# Mutating a minibinder against a Paenibacillus LysM protein

The target is a LysM domain-containing protein from Paenibacillus.

Target sequence: MLGGDLDAYASSDHTPIEYSVEIVNGDTLWSIASKHVHKGQDVREYIYNLKKVNGLKSSILQEGQTLRLP

Starting minibinder: SNSEIKKKLKILVQLVDPLLEKGFSEAAVKKVAKKAAGYFTIDDLKSLEKEVEENFANDKEYMDYLHSLILVIEDFKDQ

Predicted structure:
């Protein structure tokens, strides 16, 4: 069986490409969230998840900051 | 009432406009939001979120800045 290599590669189909964005001038937490919110999800719910995944305690973003998208 | 929330929306706009002139910087936004947190109640902020969407739907970028200011104000109300 292709236990290590293909299973690891097939297991990495569980690794949804972790989308990340780099914050540039003009980006806000709301603008990022509203662009990426999932169908049927509330923007505030997405923001909650976004803050949780990134360990954010603040809604202020900094230019050059990288955010993982849930 | 509609009159009171419209007055509060006007104030929110008056807070965000200078912030945009400064590029919505972290330092400027934090300073404004901390002061505004003593001014708006949580219920005000919930009502303002709806008013922002209703009045600025045709200017998504501006609307997003107003929403983000509301979020930062909320950060200081939870401290």
């Amino acid at each position: 069986m292709l236990g290590g290599d293909l299973d690891a590669y097939a297991s990495s189909d569980h690794t949804p490409i972790e989308y990340s964005v780099e914050i540039v001038n003009g980006d806000t937490l709301w603008s990022i969230a509203s662009k990426h919110v999932h169908k049927g999800q509330d923007v505030r719910e997405y923001i909650y998840n976004l803050k949780k995944v990134n360990g954010l305690k603040s809604s202020i973003l900094q230019e050059g900051q990288t955010l993982r998208l849930p | 009432s509609n009159s009171e929330i419209k007055k509060k929306l006007k104030i929110l706009v008056q807070l965000v406009d200078p912030l945009l002139e400064k590029g919505f910087s972290e330092a400027a936004v934090k300073k404004v939001a901390k002061k505004a947190a003593g001014y708006f109640t949580i219920d005000d902020l919930k009502s303002l979120e709806k008013e922002v969407e209703e009045n600025f739907a045709n200017d998504k970028e501006y609307m997003d800045y107003l929403h983000s200011l509301i979020l930062v104000i909320e950060d200081f109300k939870d401290q």

All structures and binding changes described here are computed predictions, not laboratory measurements.

## Helix 4 and the neighboring loop

With the starting design as the reference, Asp64Gln + His67Tyr changes two residues in binder helix 4. Both pack against target Trp30, and Asp64 also meets Ser31. The pair is predicted to be strongly unfavorable for binding. No reliable complex emerges; larger side chains may crowd Trp30, but the two effects cannot be separated.

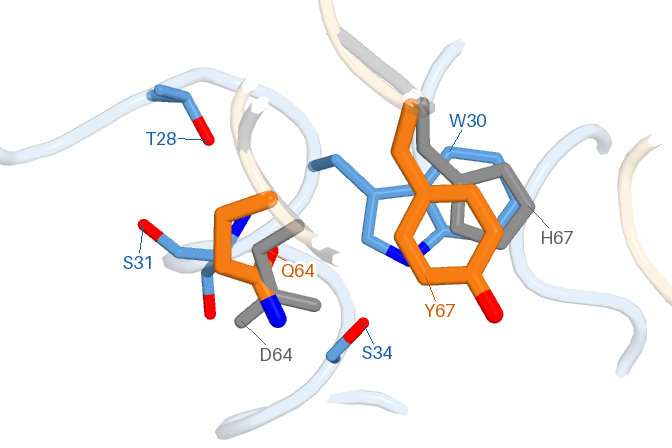
Asp64Gln + His67Tyr near target Trp30 and Ser31, with old side chains gray, new ones orange and target residues blue. Dashes in these pictures mark polar contacts in a single prediction; the description keeps to bonds found in a majority of the models.

Leu71Asn + Val72Leu alters the middle of that helix, where Leu71 contacts target Leu29, Trp30 and Ile47, and Val72 contacts Ser59 and Ile60. Compared with the reference, it is predicted to reduce affinity sharply. The binder's placement becomes uncertain, perhaps because a polar amide suits the hydrophobic patch poorly or because position 72 lacks room for leucine.

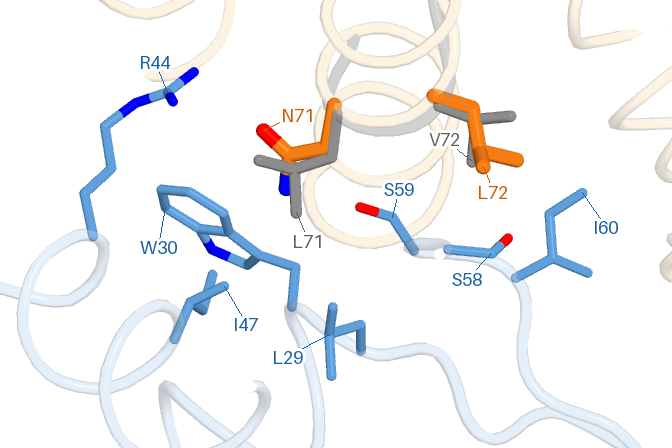
Leu71Asn + Val72Leu, laid onto the reference pose, near target Leu29, Trp30, Ile47 and Ile60.

Phe24Met replaces a binder loop residue that rests on target Thr28. Calculations indicate that it favors complex formation, and this variant becomes the reference. Met24 holds no steady target contact here, so the contacts do not explain the gain.

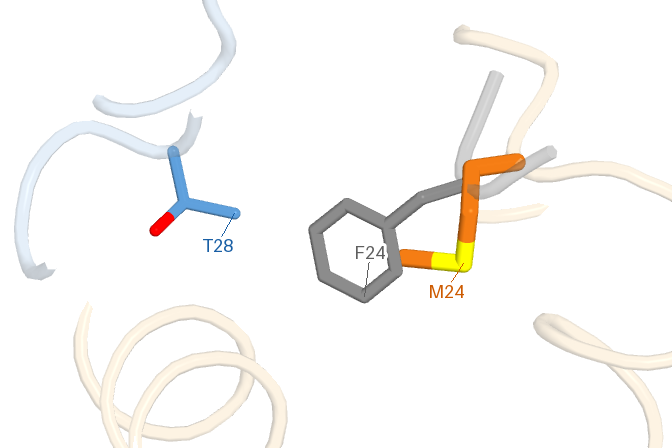
Phe24Met beside target Thr28.

His67Val + Leu71Met changes two residues that share target Trp30. For this binder, the pair is expected to hinder binding severely. No dependable pose is found. Both replacements are nonpolar, which suggests that hydrophobicity alone is not enough on this surface.

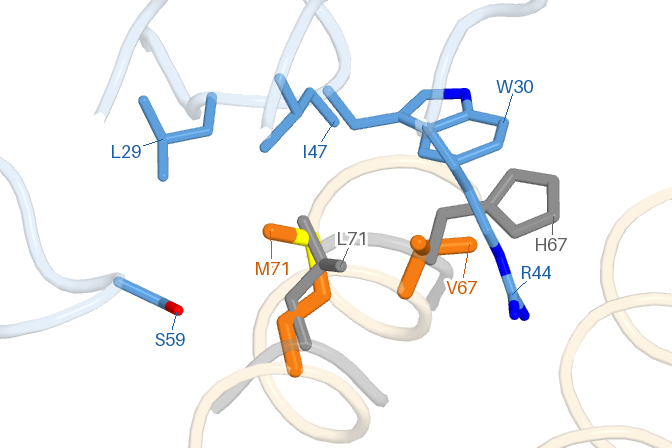
His67Val + Leu71Met near target Leu29, Trp30 and Ile47.

## Charged residues and the Trp30 surface

Asp75Met removes a helix 4 carboxylate that forms a salt bridge with target Lys51 and hydrogen bonds to the backbone and side chain of Ser59. It greatly weakens predicted binding. The complex is no longer well defined, probably because methionine can supply neither the charge nor comparable hydrogen bonds.

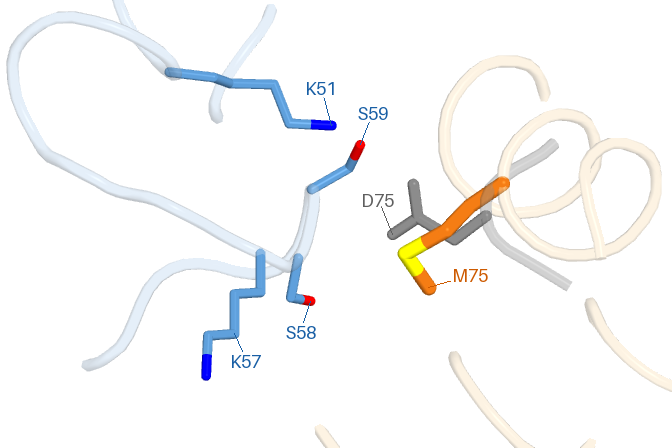
Asp75Met near target Lys51, Ser58 and Ser59.

Glu53Asp shortens a helix 3 side chain that only grazes target Trp30. It is predicted to be neutral for binding, and the reference stays. Asp53 has no steady target contact, so the original touch likely matters little.

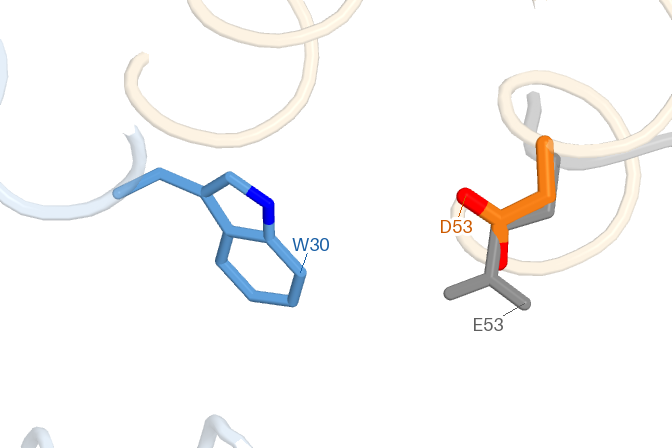
Glu53Asp near target Trp30.

Glu74Trp replaces a helix 4 residue that forms a salt bridge with target Arg44. Compared with the reference, it is predicted to lower affinity drastically. The binder finds no trustworthy position, consistent with a need for negative charge opposite the arginine.

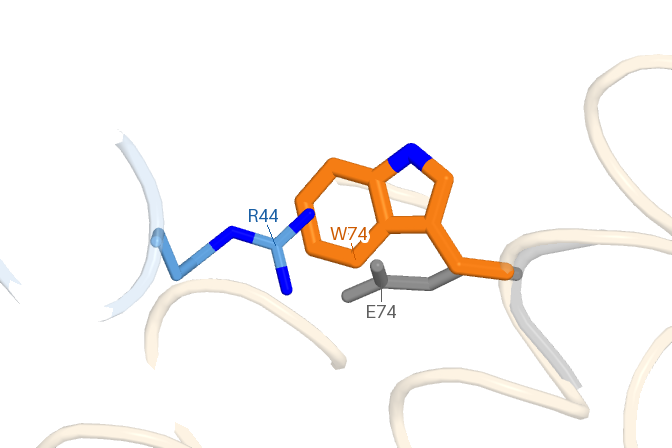
Glu74Trp beside target Arg44.

Asp64His + Tyr65Arg changes the aspartate lying on target Trp30 and Ser31, and a tyrosine that packs on target Thr28 and hydrogen bonds to the Gly26 backbone. Calculations indicate that the pair disfavors complex formation. His64 keeps the packing, but Arg65 merely rests on Gly26. Hydrogen bonds also disappear from binder Lys60 to target Ser34, and from binder Ser68 to target Thr28 and the Trp30 backbone, suggesting that the helix sits less snugly.

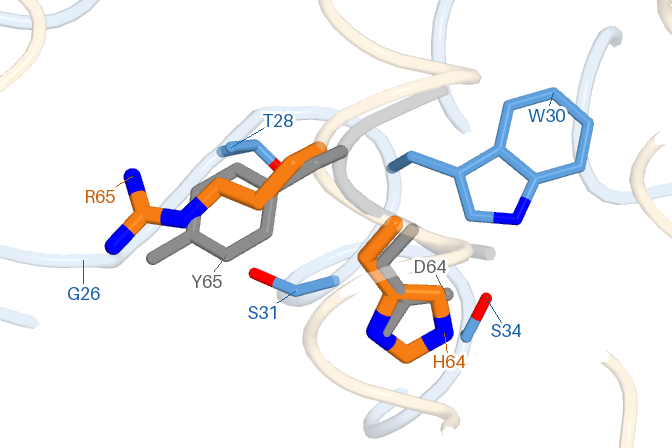
Asp64His + Tyr65Arg near target Gly26, Thr28, Trp30 and Ser31.

Ile70Ser + Leu71Glu replaces an isoleucine that brushes target Arg44 and the leucine on the Leu29, Trp30 and Ile47 patch. For this binder, it is expected to hinder binding severely. No reliable pose results. Burying a charge among hydrophobic residues is a plausible cause, although Ser70 may contribute.

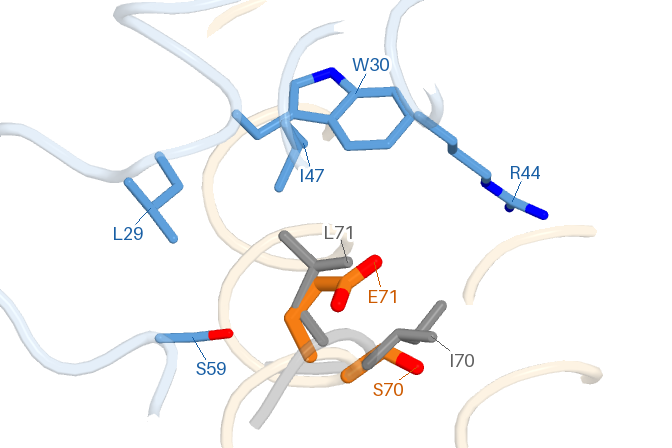
Ile70Ser + Leu71Glu near target Leu29, Trp30, Arg44 and Ile47.

Leu71Ala, alone, trims that same leucine to a methyl group. It greatly weakens predicted binding, leaving no well-defined complex. This isolates position 71: alanine is nonpolar and suits a helix, so the likely problem is the space left unfilled against the target.

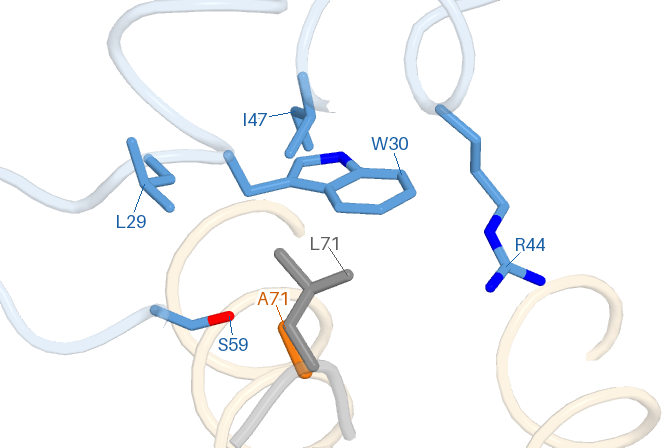
Leu71Ala near target Leu29, Trp30 and Ile47.

Asp64His now appears alone, at the position facing target Trp30 and Ser31. It is predicted to be unfavorable for binding. Histidine retains those contacts, but binder Lys60 and Ser68 again lose their hydrogen bonds to target Ser34 and the Trp30 backbone, and binder Leu71 leaves target Leu29. The ring may displace the helix, and this mutation could account for much of the loss seen alongside Tyr65Arg.

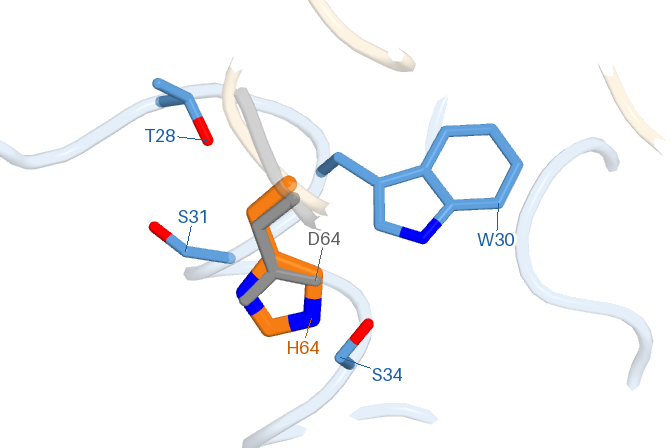
Asp64His near target Trp30, Ser31 and Ser34.

## Around target Arg44 and Ile60

Glu74Pro again replaces the salt-bridge partner of target Arg44. Compared with the reference, it is predicted to reduce affinity sharply. The pose becomes unreliable. Proline can distort a helix, but the similar result with tryptophan points to the lost charge as a shared cause.

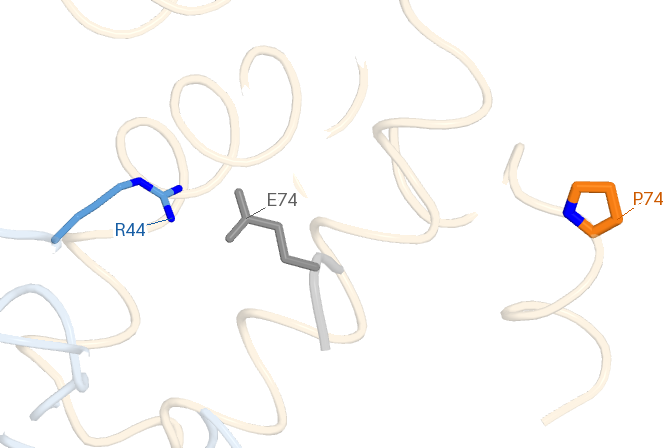
Glu74Pro, laid onto the reference pose, beside target Arg44.

Glu49Asp + Glu53Arg alters helix 3, where Glu49 packs against target Arg44 in a salt bridge and Glu53 grazes Trp30. Calculations indicate that the pair disfavors complex formation. Asp49 keeps both interactions, Arg53 makes no steady contact, and binder Lys60 loses its hydrogen bond to target Ser34. A shorter reach or added positive charge near Arg44 could be responsible.

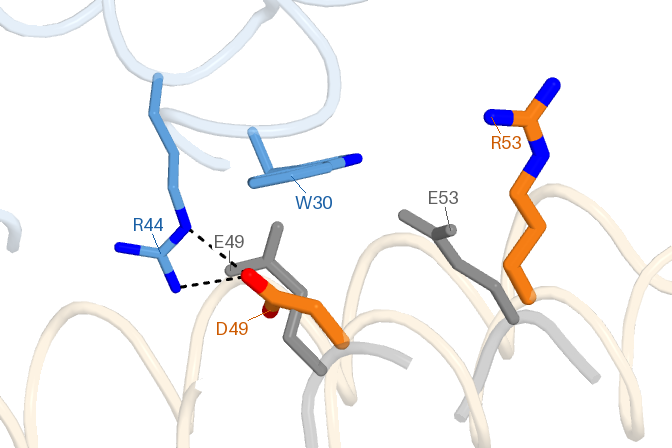
Glu49Asp + Glu53Arg near target Trp30 and Arg44.

Lys30Arg + Leu71Ala changes a helix 2 lysine that lies on target Ile60, together with the leucine on the hydrophobic patch. For this binder, the pair is expected to hinder binding severely. No dependable complex forms. Leu71Ala does this by itself, so little can be learned about Arg30.

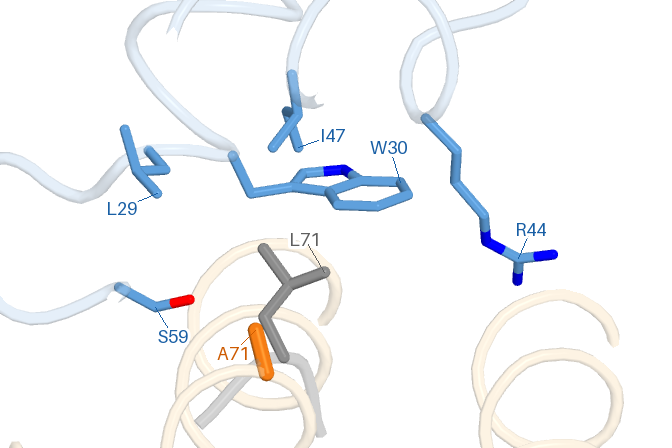
Leu71Ala in this variant, near target Leu29, Trp30 and Ile47.

Glu26Ala removes a helix 2 side chain that packs on target Ile60 and hydrogen bonds to Gln62. It strengthens predicted binding and is carried into the reference alongside Met24. Ala26 only skims target Ile60, Leu61 and Gln62, and binder Val29 loses contact with Ile60. The contacts do not explain the gain, though alanine may spare the cost of partly burying a carboxylate.

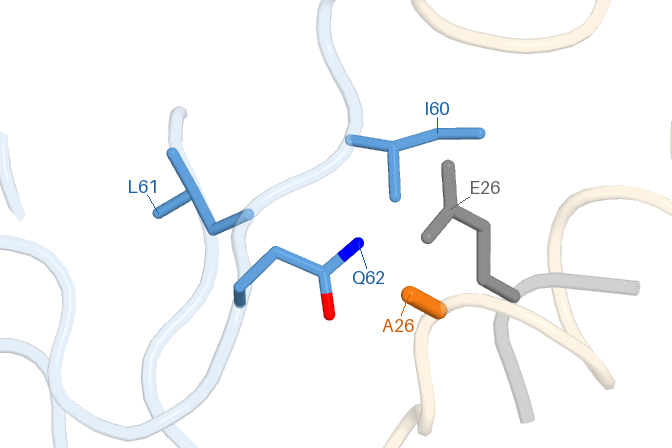
Glu26Ala near target Ile60, Leu61 and Gln62.

## Along the target surface from Asn25 to Trp30

His67Trp enlarges the ring that packs against target Trp30. It is predicted to be unfavorable for binding. Trp67 keeps that contact, while binder Glu49 gains contact with Trp30 and binder Asp64 loses it. The bulky indole probably disturbs the surrounding fit.

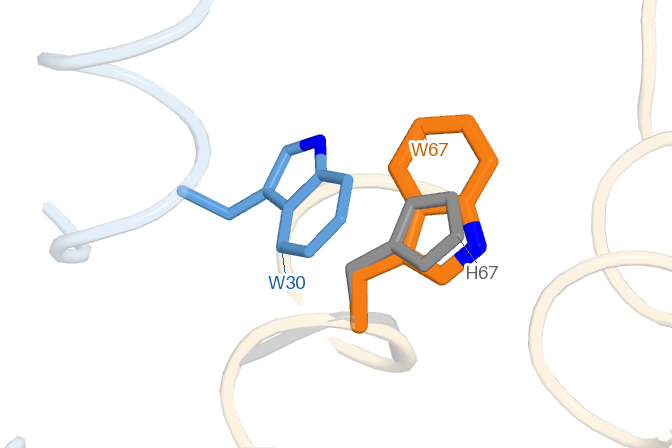
His67Trp against target Trp30.

Tyr65Leu removes the ring that lies over target Gly26 and Thr28 and the hydroxyl that bonds to the Gly26 backbone. Compared with the reference, it is predicted to reduce affinity. Leu65 makes only glancing contact with Thr28. Like arginine earlier, it apparently cannot reproduce tyrosine's combination of flat packing and a well-placed hydrogen bond.

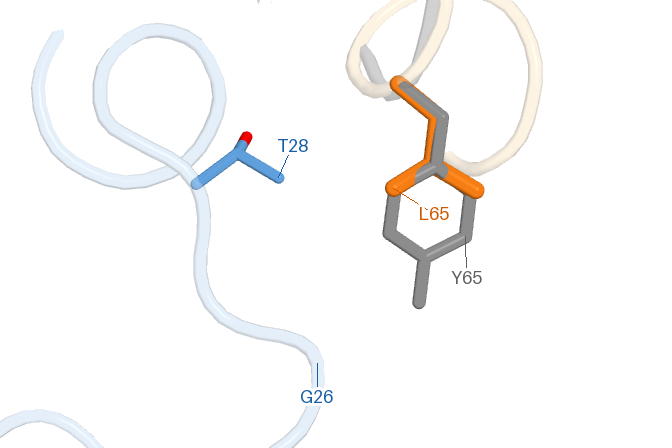
Tyr65Leu near target Gly26 and Thr28.

Lys22Ser + Glu61Lys changes a helix 1 residue that brushes target Asn25 and a helix 4 residue with no steady target contact. Calculations indicate that the pair favors complex formation, and it joins the reference. The Ser22 backbone hydrogen bonds to Asn25, binder Val29 regains target Ile60, and Lys61 still has no steady partner. The binder may settle closer, but neither mutation can be credited alone.

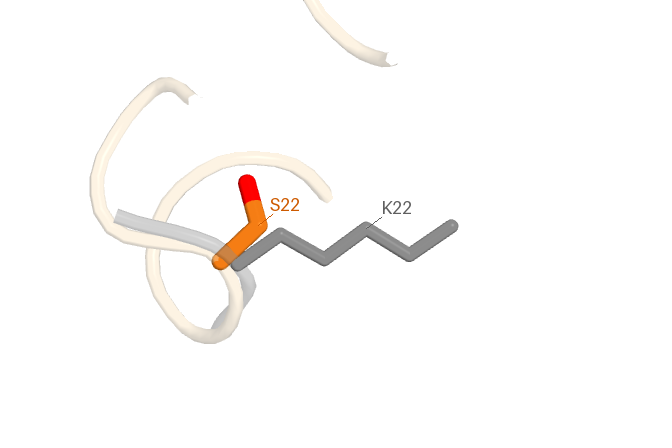
Lys22Ser, with no target residue close enough to be drawn.

His67Leu replaces the ring on target Trp30 with an aliphatic side chain. For this binder, it is expected to be binding-neutral and is not retained. Leu67 still packs on Trp30; binder Leu71 gains target Ile47, while binder Val29 loses target Ile60. Moderate size seems to matter more at position 67 than aromaticity.

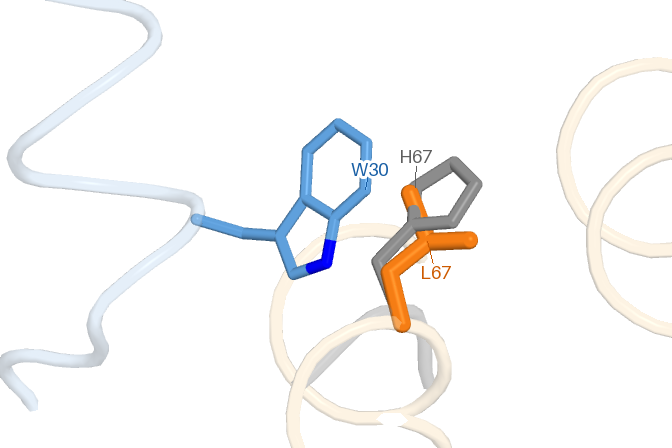
His67Leu against target Trp30.

## The resulting design

The best design carries Lys22Ser + Phe24Met + Glu26Ala + Glu61Lys. Its predicted binding is far better than that of the start, and its interface is modelled with confidence. In this complex, binder Met24 does pack on target Thr28, and the backbones of binder Gly23 and target Gly26 share a hydrogen bond.

Final sequence: SNSEIKKKLKILVQLVDPLLESGMSAAAVKKVAKKAAGYFTIDDLKSLEKEVEENFANDKKYMDYLHSLILVIEDFKDQ

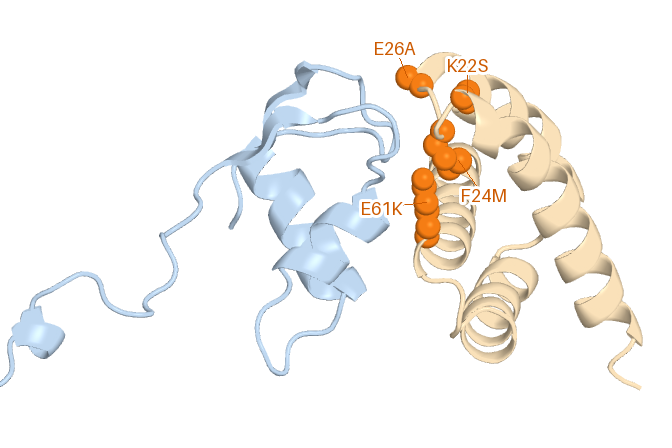
The whole final complex, with the target pale blue, the binder pale orange and side chains that differ from the start as orange spheres.

## What the target asks of a binder

The predictions favor an interface carried by binder helix 4. Leu71 fills the hydrophobic patch at target Leu29 and Trp30, while Glu74 and Asp75 supply negative charges opposite target Arg44 and Lys51. Replacing any one of these three, in the ways tried, carries a large predicted penalty.

Around them, the predictions favor tyrosine at 65 for the target's Gly26 backbone, aspartate at 64, and a medium-sized histidine or leucine at 67. Binder Ser68 hydrogen bonds to target Thr28 and the nearby backbone, though it is untested by mutation. Larger rings at 64 and 67, beside target Trp30, are best avoided.

The predicted gains come from the rim: methionine at 24, alanine at 26, and serine at 22 together with lysine at 61. For this target, the calculations favor preserving the hydrophobic and charged anchors while adjusting the edges, where fewer contacts need not mean a poorer design.